Point mutations in a nanobody against poly(3-hydroxybutyrate) depolymerase

The target was a bacterial poly(3-hydroxybutyrate) depolymerase.

Target sequence: MLLRFPVVLICAGMALPAWAGMPCGGDTACMVEGGDYRIEMPGDGDVRGAYVFFHGYKGSAELQMRQHRDLVETTLAHHLAFVAVDGVDGSWSVPNAPSKDRDEFRFVSNVLDDLKDRYDFGAQNTVIGGFSLGASMAYYATCRMGNRVDAMVTFSGVFWDPLPAPSDCVAEQPTAIHFHGRADRTFPLNGRAIGKSYHQGDVFRSVAVLREAAKCDITAGRKIVIDGIECDDVSGCQRGNNVLCIHDGGHEARANLLDAGLREVGFPE

Starting nanobody, numbered sequentially along the chain: QVQLQESGGGLVQAGGSLRLSCAASGSLPDNNFMTWYRQAPGKQREWVATMYKGDVAKYASSVEGRFTLSRDNAKNTVYLQMNSLKPEDTAVYYCNLKNRYDDYWGQGTQVTVSS

Co-folded model of the target and the binder:
């Protein structure tokens, strides 16, 4: 079906901001309303899509691209652009978490629009993900906008309490793979209190929200092995499968798990 | 089926210019990326430049500043303007169109830069 968004620009059809459409990439941030992202392409020109990554608390897009190269290089080896999205002061203003600095849903929508408009990265070739609080951002974005991406690959973070209702999420959820360490003490499997007013969500219940929203057949669950890790794969969903992988490590996003996750969701090297 | 037809190659003296064209025909896939590669005798094929949607272009460092991509969407044609040509640019230039699943190649066009 041809795109019904030939005029997403009509819905935003007022004059574009002065920075819109300006060249970007490499050391130059790509600006959208509400913030920016950085992007790096595979150097051999073999680009098939993008991995859109939300950094952890106190991170940044600049730091991700400059210093945390293992995830970047892994992504590029899978013929995907690495898109590092930038938080506000190192944080994401997701529901029920401390930061209240930005309308993250509007901002992420603007990022996805810009990637579609510049590079034609859209629902058929965009993978979304993140680490820690950035994985929480990916979870909330996918809940609300999962029909706009092809897959989700996340590490060590999920929803915050109270969890969204399944009806808050679109039914057309992508294939999702979540990796979490049973020894994670920063974002434990059962969640934890953060200060007096906030509580991280339970991993199993968070995954269940997305599975229920997607109308998955939870009786059709099976065990599969990804990179030596026994994972719970639930299928029979309206669109994609939902996979939960619990490893023996802690609070981390490992390149070998990203490698396996990207392959599993249909982006081999 | 997608067919790609390169044209515009030839012999030129160092410092000269050529414009290559890649015309695409047939059923073009969604989410496609028009790319130029080149291959000199005895060498591996190397990436030259990619045209993305929205007239976003990326270039290999060896050609940046000298080569410019442009596009005519009405003709489904991408152009590679090659200026300040060097003998090292001598190669067969291939047009390539790829998406997530598919990879299409033209037959190539020879560019020869004499010193």
């Amino acid at each position: 079906m041809l795109l019904r968004f030939p005029v997403v620009l009509i819905c935003a059809g007022m004059a574009l901001p002065a920075w819109a459409g300006m060249p970007c990439g490499g050391d130059t941030a790509c600006m959208v309303e509400g913030g920016d992202y950085r992007i790096e392409m595979p150097g051999d020109g073999d680009v098939r899509g993008a991995y859109v990554f939300f950094h952890g608390y106190k991170g940044s897009a600049e730091l991700q691209m400059r210093q945390h190269r293992d995830l970047v290089e892994t992504t590029l080896a899978h013929h995907l652009a690495f898109v590092a999205v930038d938080g506000v002061d190192g944080s994401w203003s997701v529901p029920n978490a401390p930061s209240k600095d930005r309308d993250e849903f509007r901002f992420v929508s603007n990022v996805l629009d810009d990637l579609k408009d510049r590079y034609d990265f859209g629902a058929q070739n965009t993978v979304i993900g993140g680490f820690s609080l950035g994985a929480s951002m990916a979870y909330y974005a996918t809940c609300r906008m999962g029909n706009r991406v092809d897959a989700m690959v996340t590490f060590s973070g999920v929803f915050w309490d109270p969890l969204p209702a399944p009806s808050d999420c679109v039914a057309e959820q992508p294939t999702a793979i979540h990796f979490h360490g049973r020894a994670d003490r920063t974002f434990p499997l059962n969640g934890r209190a953060i200060g007096k007013s906030y509580h991280q969500g339970d991993v199993f219940r968070s995954v269940a929200v997305l599975r229920e929203a997607a109308k998955c057949d939870i009786t059709a669950g099976r065990k599969i092995v990804i990179d030596g890790i026994e994972c719970d794969d639930v299928s029979g969903c309206q669109r994609g499968n939902n996979v939960l992988c619990i490893h023996d490590g802690g609070h981390e996003a490992r390149a070998n798990l990203l490698d396996a996750g990207l392959r599993e969701v249909g982006f081999p090297e | 089926q997608v067919q790609l037809q390169e044209s515009g190659g030839g012999l030129v003296q160092a410092g000269g210019s050529l414009r290559l064209s890649c015309a695409a025909s047939g059923s073009l896939p969604d989410n496609n990326f028009m790319t130029w590669y080149r291959q000199a005798p005895g060498k591996q094929r190397e990436w030259v430049a990619t045209m993305y949607k929205g007239d976003v272009a990326k270039y290999a460092s060896s050609v940046e500043g000298r080569f410019t991509l442009s596009r005519d969407n009405a003709k489904n044609t991408v152009y590679l303007q090659m200026n300040s040509l060097k003998p090292e640019d001598t190669a067969v230039y291939y047009c390539n169109l790829k998406n997530r699943y598919d990879d299409y190649w033209g037959q190539g066009t020879q560019v020869t830069v004499s010193s």

All structures and binding effects described here were predicted by computation, and none was measured.

Step 1. The starting nanobody served as the parent, meaning the best design so far. The mutation K98H replaced a CDR3 lysine that lay against the target's D46. The variant was a far poorer predicted binder. It could not be placed reliably on the target, so no new contacts could be assigned. Histidine is shorter than lysine and mostly uncharged at neutral pH, which probably made it a poor neighbor for an aspartate. The parent was kept.

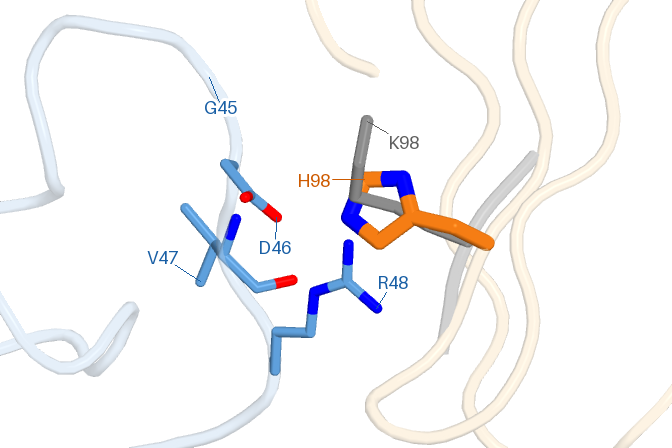
K98H overlaid on the parent's pose near target residues D46 and R48, with the old side chain in gray, the new one in orange and target residues in blue. Here and below, any dashes link polar atoms that lie close in one sampled model; a bond that most other predictions lack is treated as absent in the text.

Step 2. Y101W changed a CDR3 tyrosine that only grazed the target's R48. The modelled interaction got much stronger, and the variant became the parent. The tryptophan still just brushed R48 and also came into light contact with the target's Q124. Such faint contacts did not explain so large a gain. The bigger ring may have steadied the loop that presents the neighboring R100 to the target, but that remained a guess.

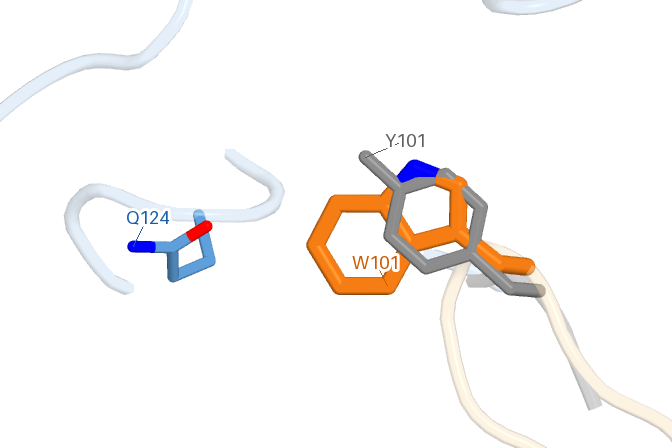
Y101W beside target residue Q124.

Step 3. R100Q altered a CDR3 arginine that formed a salt bridge with the target's D150, hydrogen-bonded to the backbone of Q124, V265 and G266, and rested against F267. This variant ranked far lower and was dropped. No trustworthy binding arrangement emerged for it. Glutamine can donate hydrogen bonds, but it has neither the reach nor the positive charge of arginine, so it probably could not tie the acid and the surrounding backbone together.

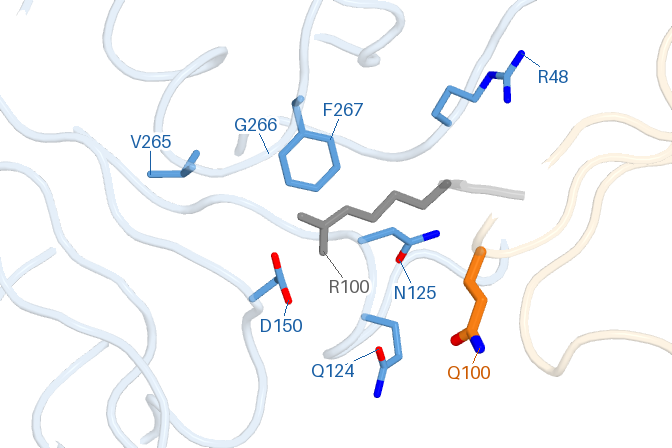
R100Q overlaid on the parent's pose among target residues Q124, D150, V265, G266 and F267.

Step 4. Y52F removed the hydroxyl from a CDR2 tyrosine that sat against the target's M41 and Y119. The mutation was computed to be favorable and joined Y101W in the parent. The phenylalanine kept those contacts and also reached the target's V47 and F121, while the binder's F33 lost touch with V47. These target side chains form a largely hydrophobic patch. Burying a hydroxyl without a hydrogen-bond partner is costly, so the plain ring probably settled into the patch more easily.

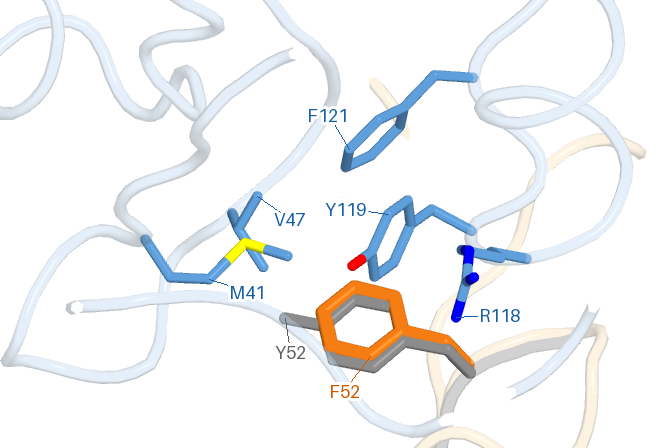
Y52F with target residues M41, V47, Y119 and F121.

Step 5. K58N shortened a CDR2 lysine that donated a hydrogen bond to the backbone of the target's C24. The result was a better predicted binder, so the parent now carried Y101W+Y52F+K58N. The asparagine gave up the hydrogen bond and made only glancing contact with the target's M41. The contacts offered no clear reason for the gain. One possibility was that the bond had been worth less than the cost of pinning down a long, flexible, charged side chain.

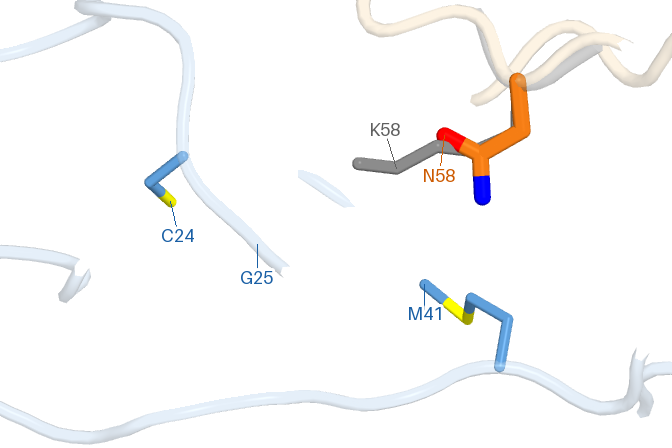
K58N near target residues C24, G25 and M41.

Step 6. F33E put an acid in place of a CDR1 phenylalanine that leaned on the target's R48 and F121. The modelled interaction got much weaker, and the parent stayed as it was. The prediction did not settle on a dependable complex. Although glutamate might have paired with R48, it lacked the flat, nonpolar face that can lie against both an arginine and an aromatic ring. It probably also brought an unwelcome charge next to F121.

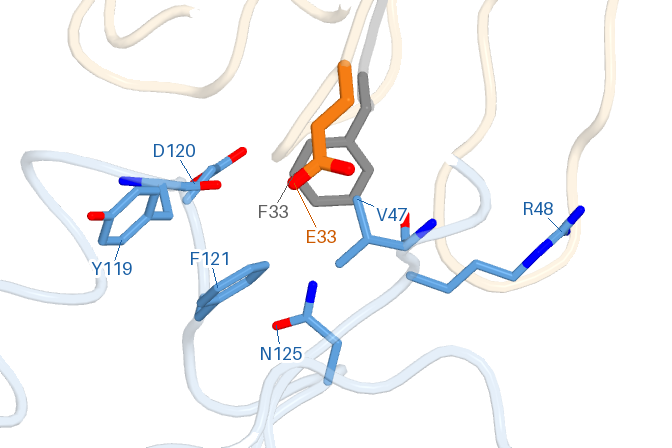
F33E overlaid on the parent's pose near target residues V47, R48 and F121.

Step 7. K98L exchanged the CDR3 lysine, which by now touched both D46 and R48 of the target, for leucine. It was computed to be strongly unfavorable and was not kept. As with histidine, the variant's position on the target was too uncertain to interpret. Leucine could mimic the greasy stem of lysine but not its length or charged tip, which suggested that nonpolar contact alone was not enough beside D46.

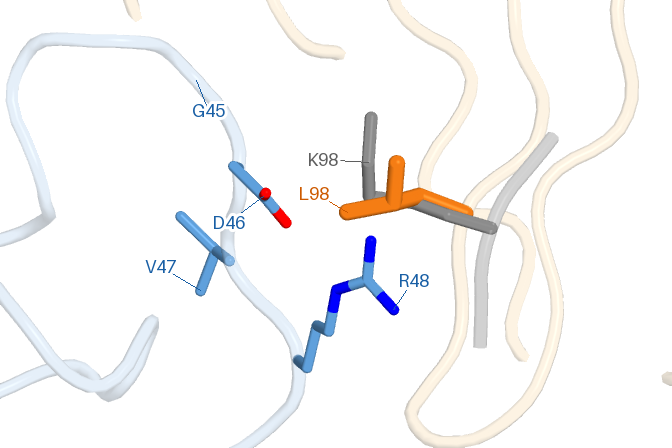
K98L near target residues G45, D46, V47 and R48.

Step 8. F52L swapped the CDR2 ring, then seated on the target's M41, V47 and Y119, for a branched aliphatic side chain. The variant ranked far below the parent and was discarded. The leucine reached only Y119, and other contacts shifted as well. The binder's K53 lost its salt bridge to the target's D120, instead touching D117 and hydrogen-bonding to the backbone of K116. The binder's G54 lost a backbone hydrogen bond to the target's D117, and its K98 parted from R48. Leucine was apparently too small to span the patch, and the ring may also have held the rest of CDR2 in register.

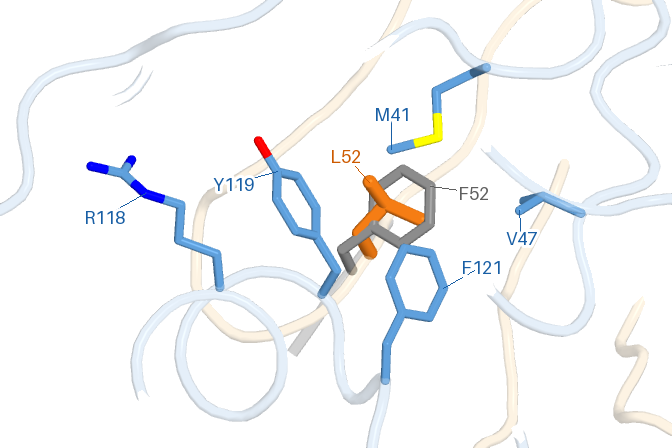
F52L with target residues M41, V47, Y119 and F121.

Step 9. N99Y enlarged a CDR3 asparagine whose backbone hydrogen-bonded to the target's R48. This gave a much poorer predicted binder, and N99 was retained. The tyrosine made no lasting contact with the target. The backbone bond to R48 passed to the binder's R100, which lost its hold on the target's V265, G266 and F267. The binder's K98 gained a salt bridge to D46 but also lay close to the like charge of R48. The bulky ring seemed to have reshaped the loop, showing how a residue that binds through its backbone can still be sensitive to side-chain changes.

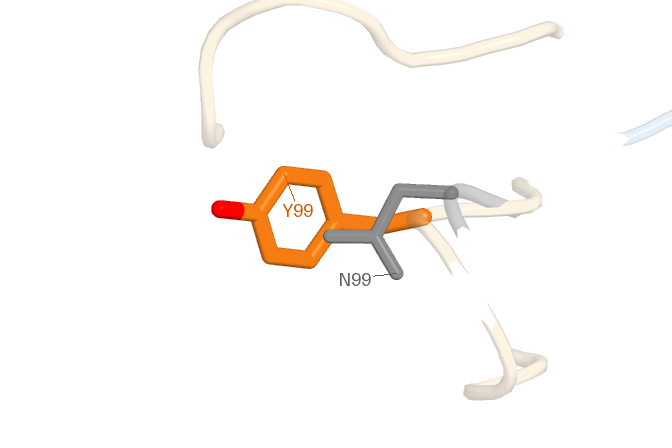
N99Y, with no target residue close enough to be drawn.

Step 10. F33P introduced proline at the CDR1 position whose ring contacted the target's R48 and F121. The mutation was computed to be unfavorable, so the parent was unchanged. The proline formed no consistent contact with the target, presumably because its small ring could not bridge the space that phenylalanine had filled. The loss was milder than with glutamate, perhaps because proline added no charge beside the hydrophobic patch.

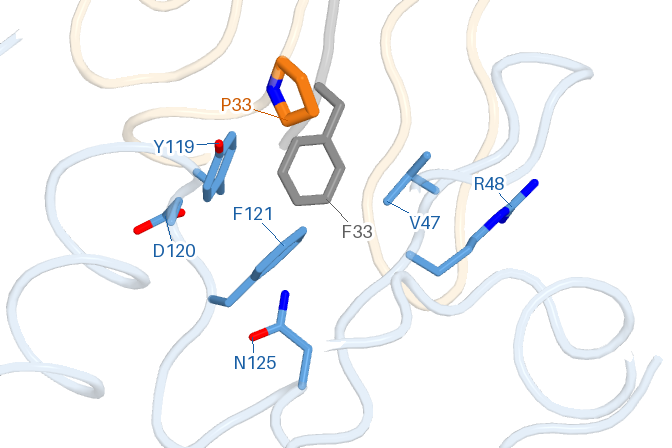
F33P near target residues V47, R48 and F121.

Step 11. F52Q placed a polar amide where the CDR2 phenylalanine met the target's M41, V47 and Y119. The modelled interaction became far weaker, and the variant was set aside. It yielded no credible placement on the target. Glutamine offered neither an aromatic face nor a good match for nonpolar neighbors. Together with the tyrosine and leucine results, this pointed to a site that preferred a side chain both aromatic and nonpolar.

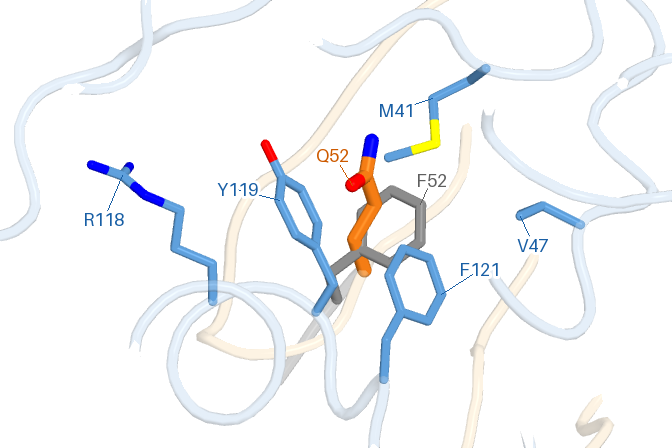
F52Q overlaid on the parent's pose among target residues M41, V47, Y119 and F121.

Step 12. R100L substituted leucine for the CDR3 arginine that engaged the target's D150, F267 and the backbone of Q124, V265 and G266. The variant ranked much lower than the parent and went no further. Its binding arrangement could not be predicted with confidence. Leucine might have suited F267, but its side chain could supply no salt bridge or hydrogen bond. Since polar glutamine had fared badly too, the site probably needed arginine's combination of length, charge and hydrogen-bond donors.

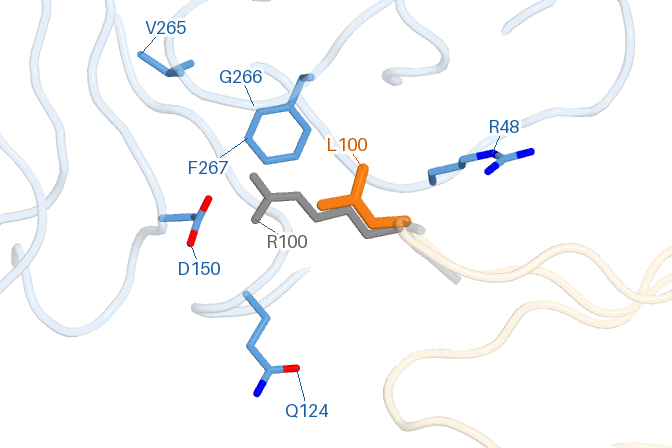
R100L among target residues Q124, D150, V265, G266 and F267.

Step 13. K98Y brought an aromatic ring to the CDR3 position where lysine lay along the target's D46 and R48. The variant was a far poorer predicted binder and was rejected. The nanobody docked differently, with the tyrosine hydrogen-bonding to the target's D103 and the backbone of R106, and resting on the target's F105 and R106. Because these contacts belonged to another pose, they were no evidence of a good fit at the original site. Like histidine and leucine, tyrosine probably could not stand in for a slender, positive side chain near D46.

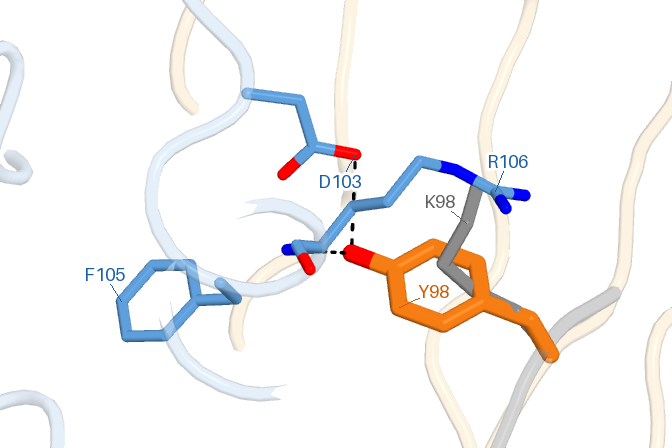
K98Y with target residues D103, F105 and R106, the parent being overlaid on the variant's pose.

Step 14. D102N neutralized a CDR3 aspartate that had only marginal contact with the target's R48. The variant ranked about level with the parent, which was kept. The asparagine skimmed R48 in much the same way. The charge at this position seemed to matter little, possibly because the salt bridge to R48 came from the binder's neighboring D103.

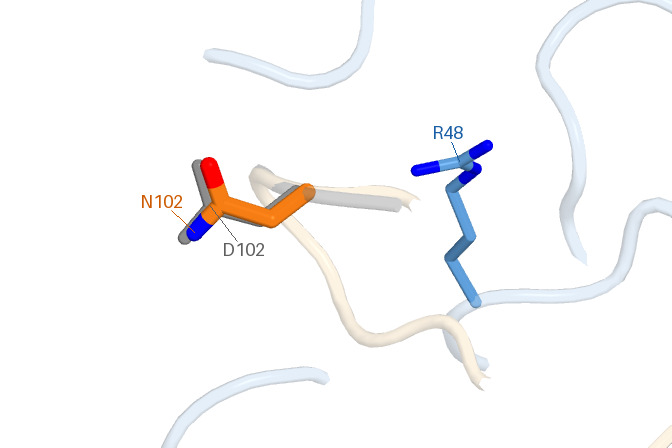
D102N beside target residue R48.

Step 15. F33K put a lysine in place of the CDR1 ring that rested on the target's R48 and F121. The mutation was computed to be highly unfavorable and was not adopted. The nanobody took up a different pose, in which the lysine formed a salt bridge with the target's D150 and a hydrogen bond to the backbone of Q124, both partners of the binder's R100 in the parent. In the original pose, lysine would probably have been repelled by R48 and poorly suited to F121. With either charge faring worse than proline, position 33 appeared to favor an uncharged residue, and the phenylalanine most of all.

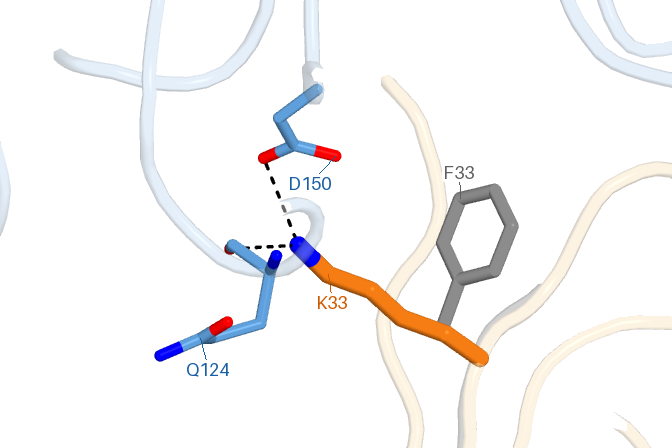
F33K with target residues Q124 and D150, the parent being overlaid on the variant's pose.

Step 16. K53F replaced a CDR2 lysine that lay against the target's D120 and formed a salt bridge with it. This residue also shared a backbone hydrogen bond with the target's R118 and sat near the like charge of K116. The modelled interaction got weaker, and the lysine stayed. The phenylalanine rested on the target's D117, Y119 and D120, but the salt bridge and the backbone bond were gone. Extra surface contact and relief from K116 apparently did not repay the loss of those polar interactions.

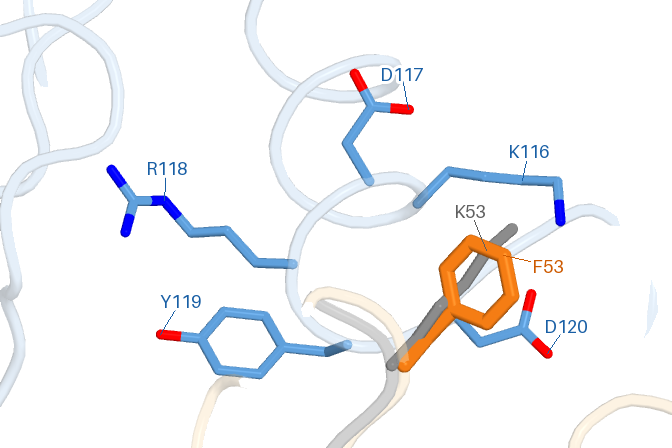
K53F with target residues K116, D117, R118, Y119 and D120.

The best design was the parent reached in step 5, carrying Y52F+K58N+Y101W. It was a far better predicted binder than the starting nanobody, and its interface was modelled with confidence.

Final nanobody: QVQLQESGGGLVQAGGSLRLSCAASGSLPDNNFMTWYRQAPGKQREWVATMFKGDVANYASSVEGRFTLSRDNAKNTVYLQMNSLKPEDTAVYYCNLKNRWDDYWGQGTQVTVSS

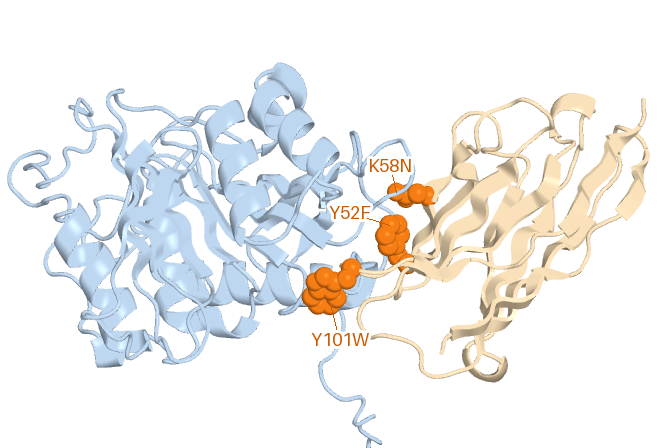
The whole final complex, with the target in pale blue, the binder in pale orange and the side chains changed by Y52F+K58N+Y101W as orange spheres.

Against this target, the predictions favored nonpolar aromatic rings at binder positions 33 and 52, flanked by well-placed positive charges. F52 covered the target's M41, V47 and Y119, while F33 lay against R48 and F121. Smaller or charged replacements at these positions ranked lower, and even a tyrosine hydroxyl at 52 carried a predicted cost. Among the binder's basic residues, R100 was favored for the site formed by the target's D150 and nearby backbone, K98 for its place beside D46, and K53 for its salt bridge to D120. The binder's N31, W47, G54, V56 and D103 also contributed contacts, though none was tested by mutation.

The computed gains came from removing the hydroxyl at 52 and from changing residues at the edge of the interface, with tryptophan preferred at 101 and asparagine at 58 for reasons the contacts left unclear. Position 102 accepted either aspartate or asparagine. The predictions argued against neutral substitutes for R100, K98 or K53, against either charge at 33, and against a bulky ring at 99, which appeared to pull R100 partly out of its site.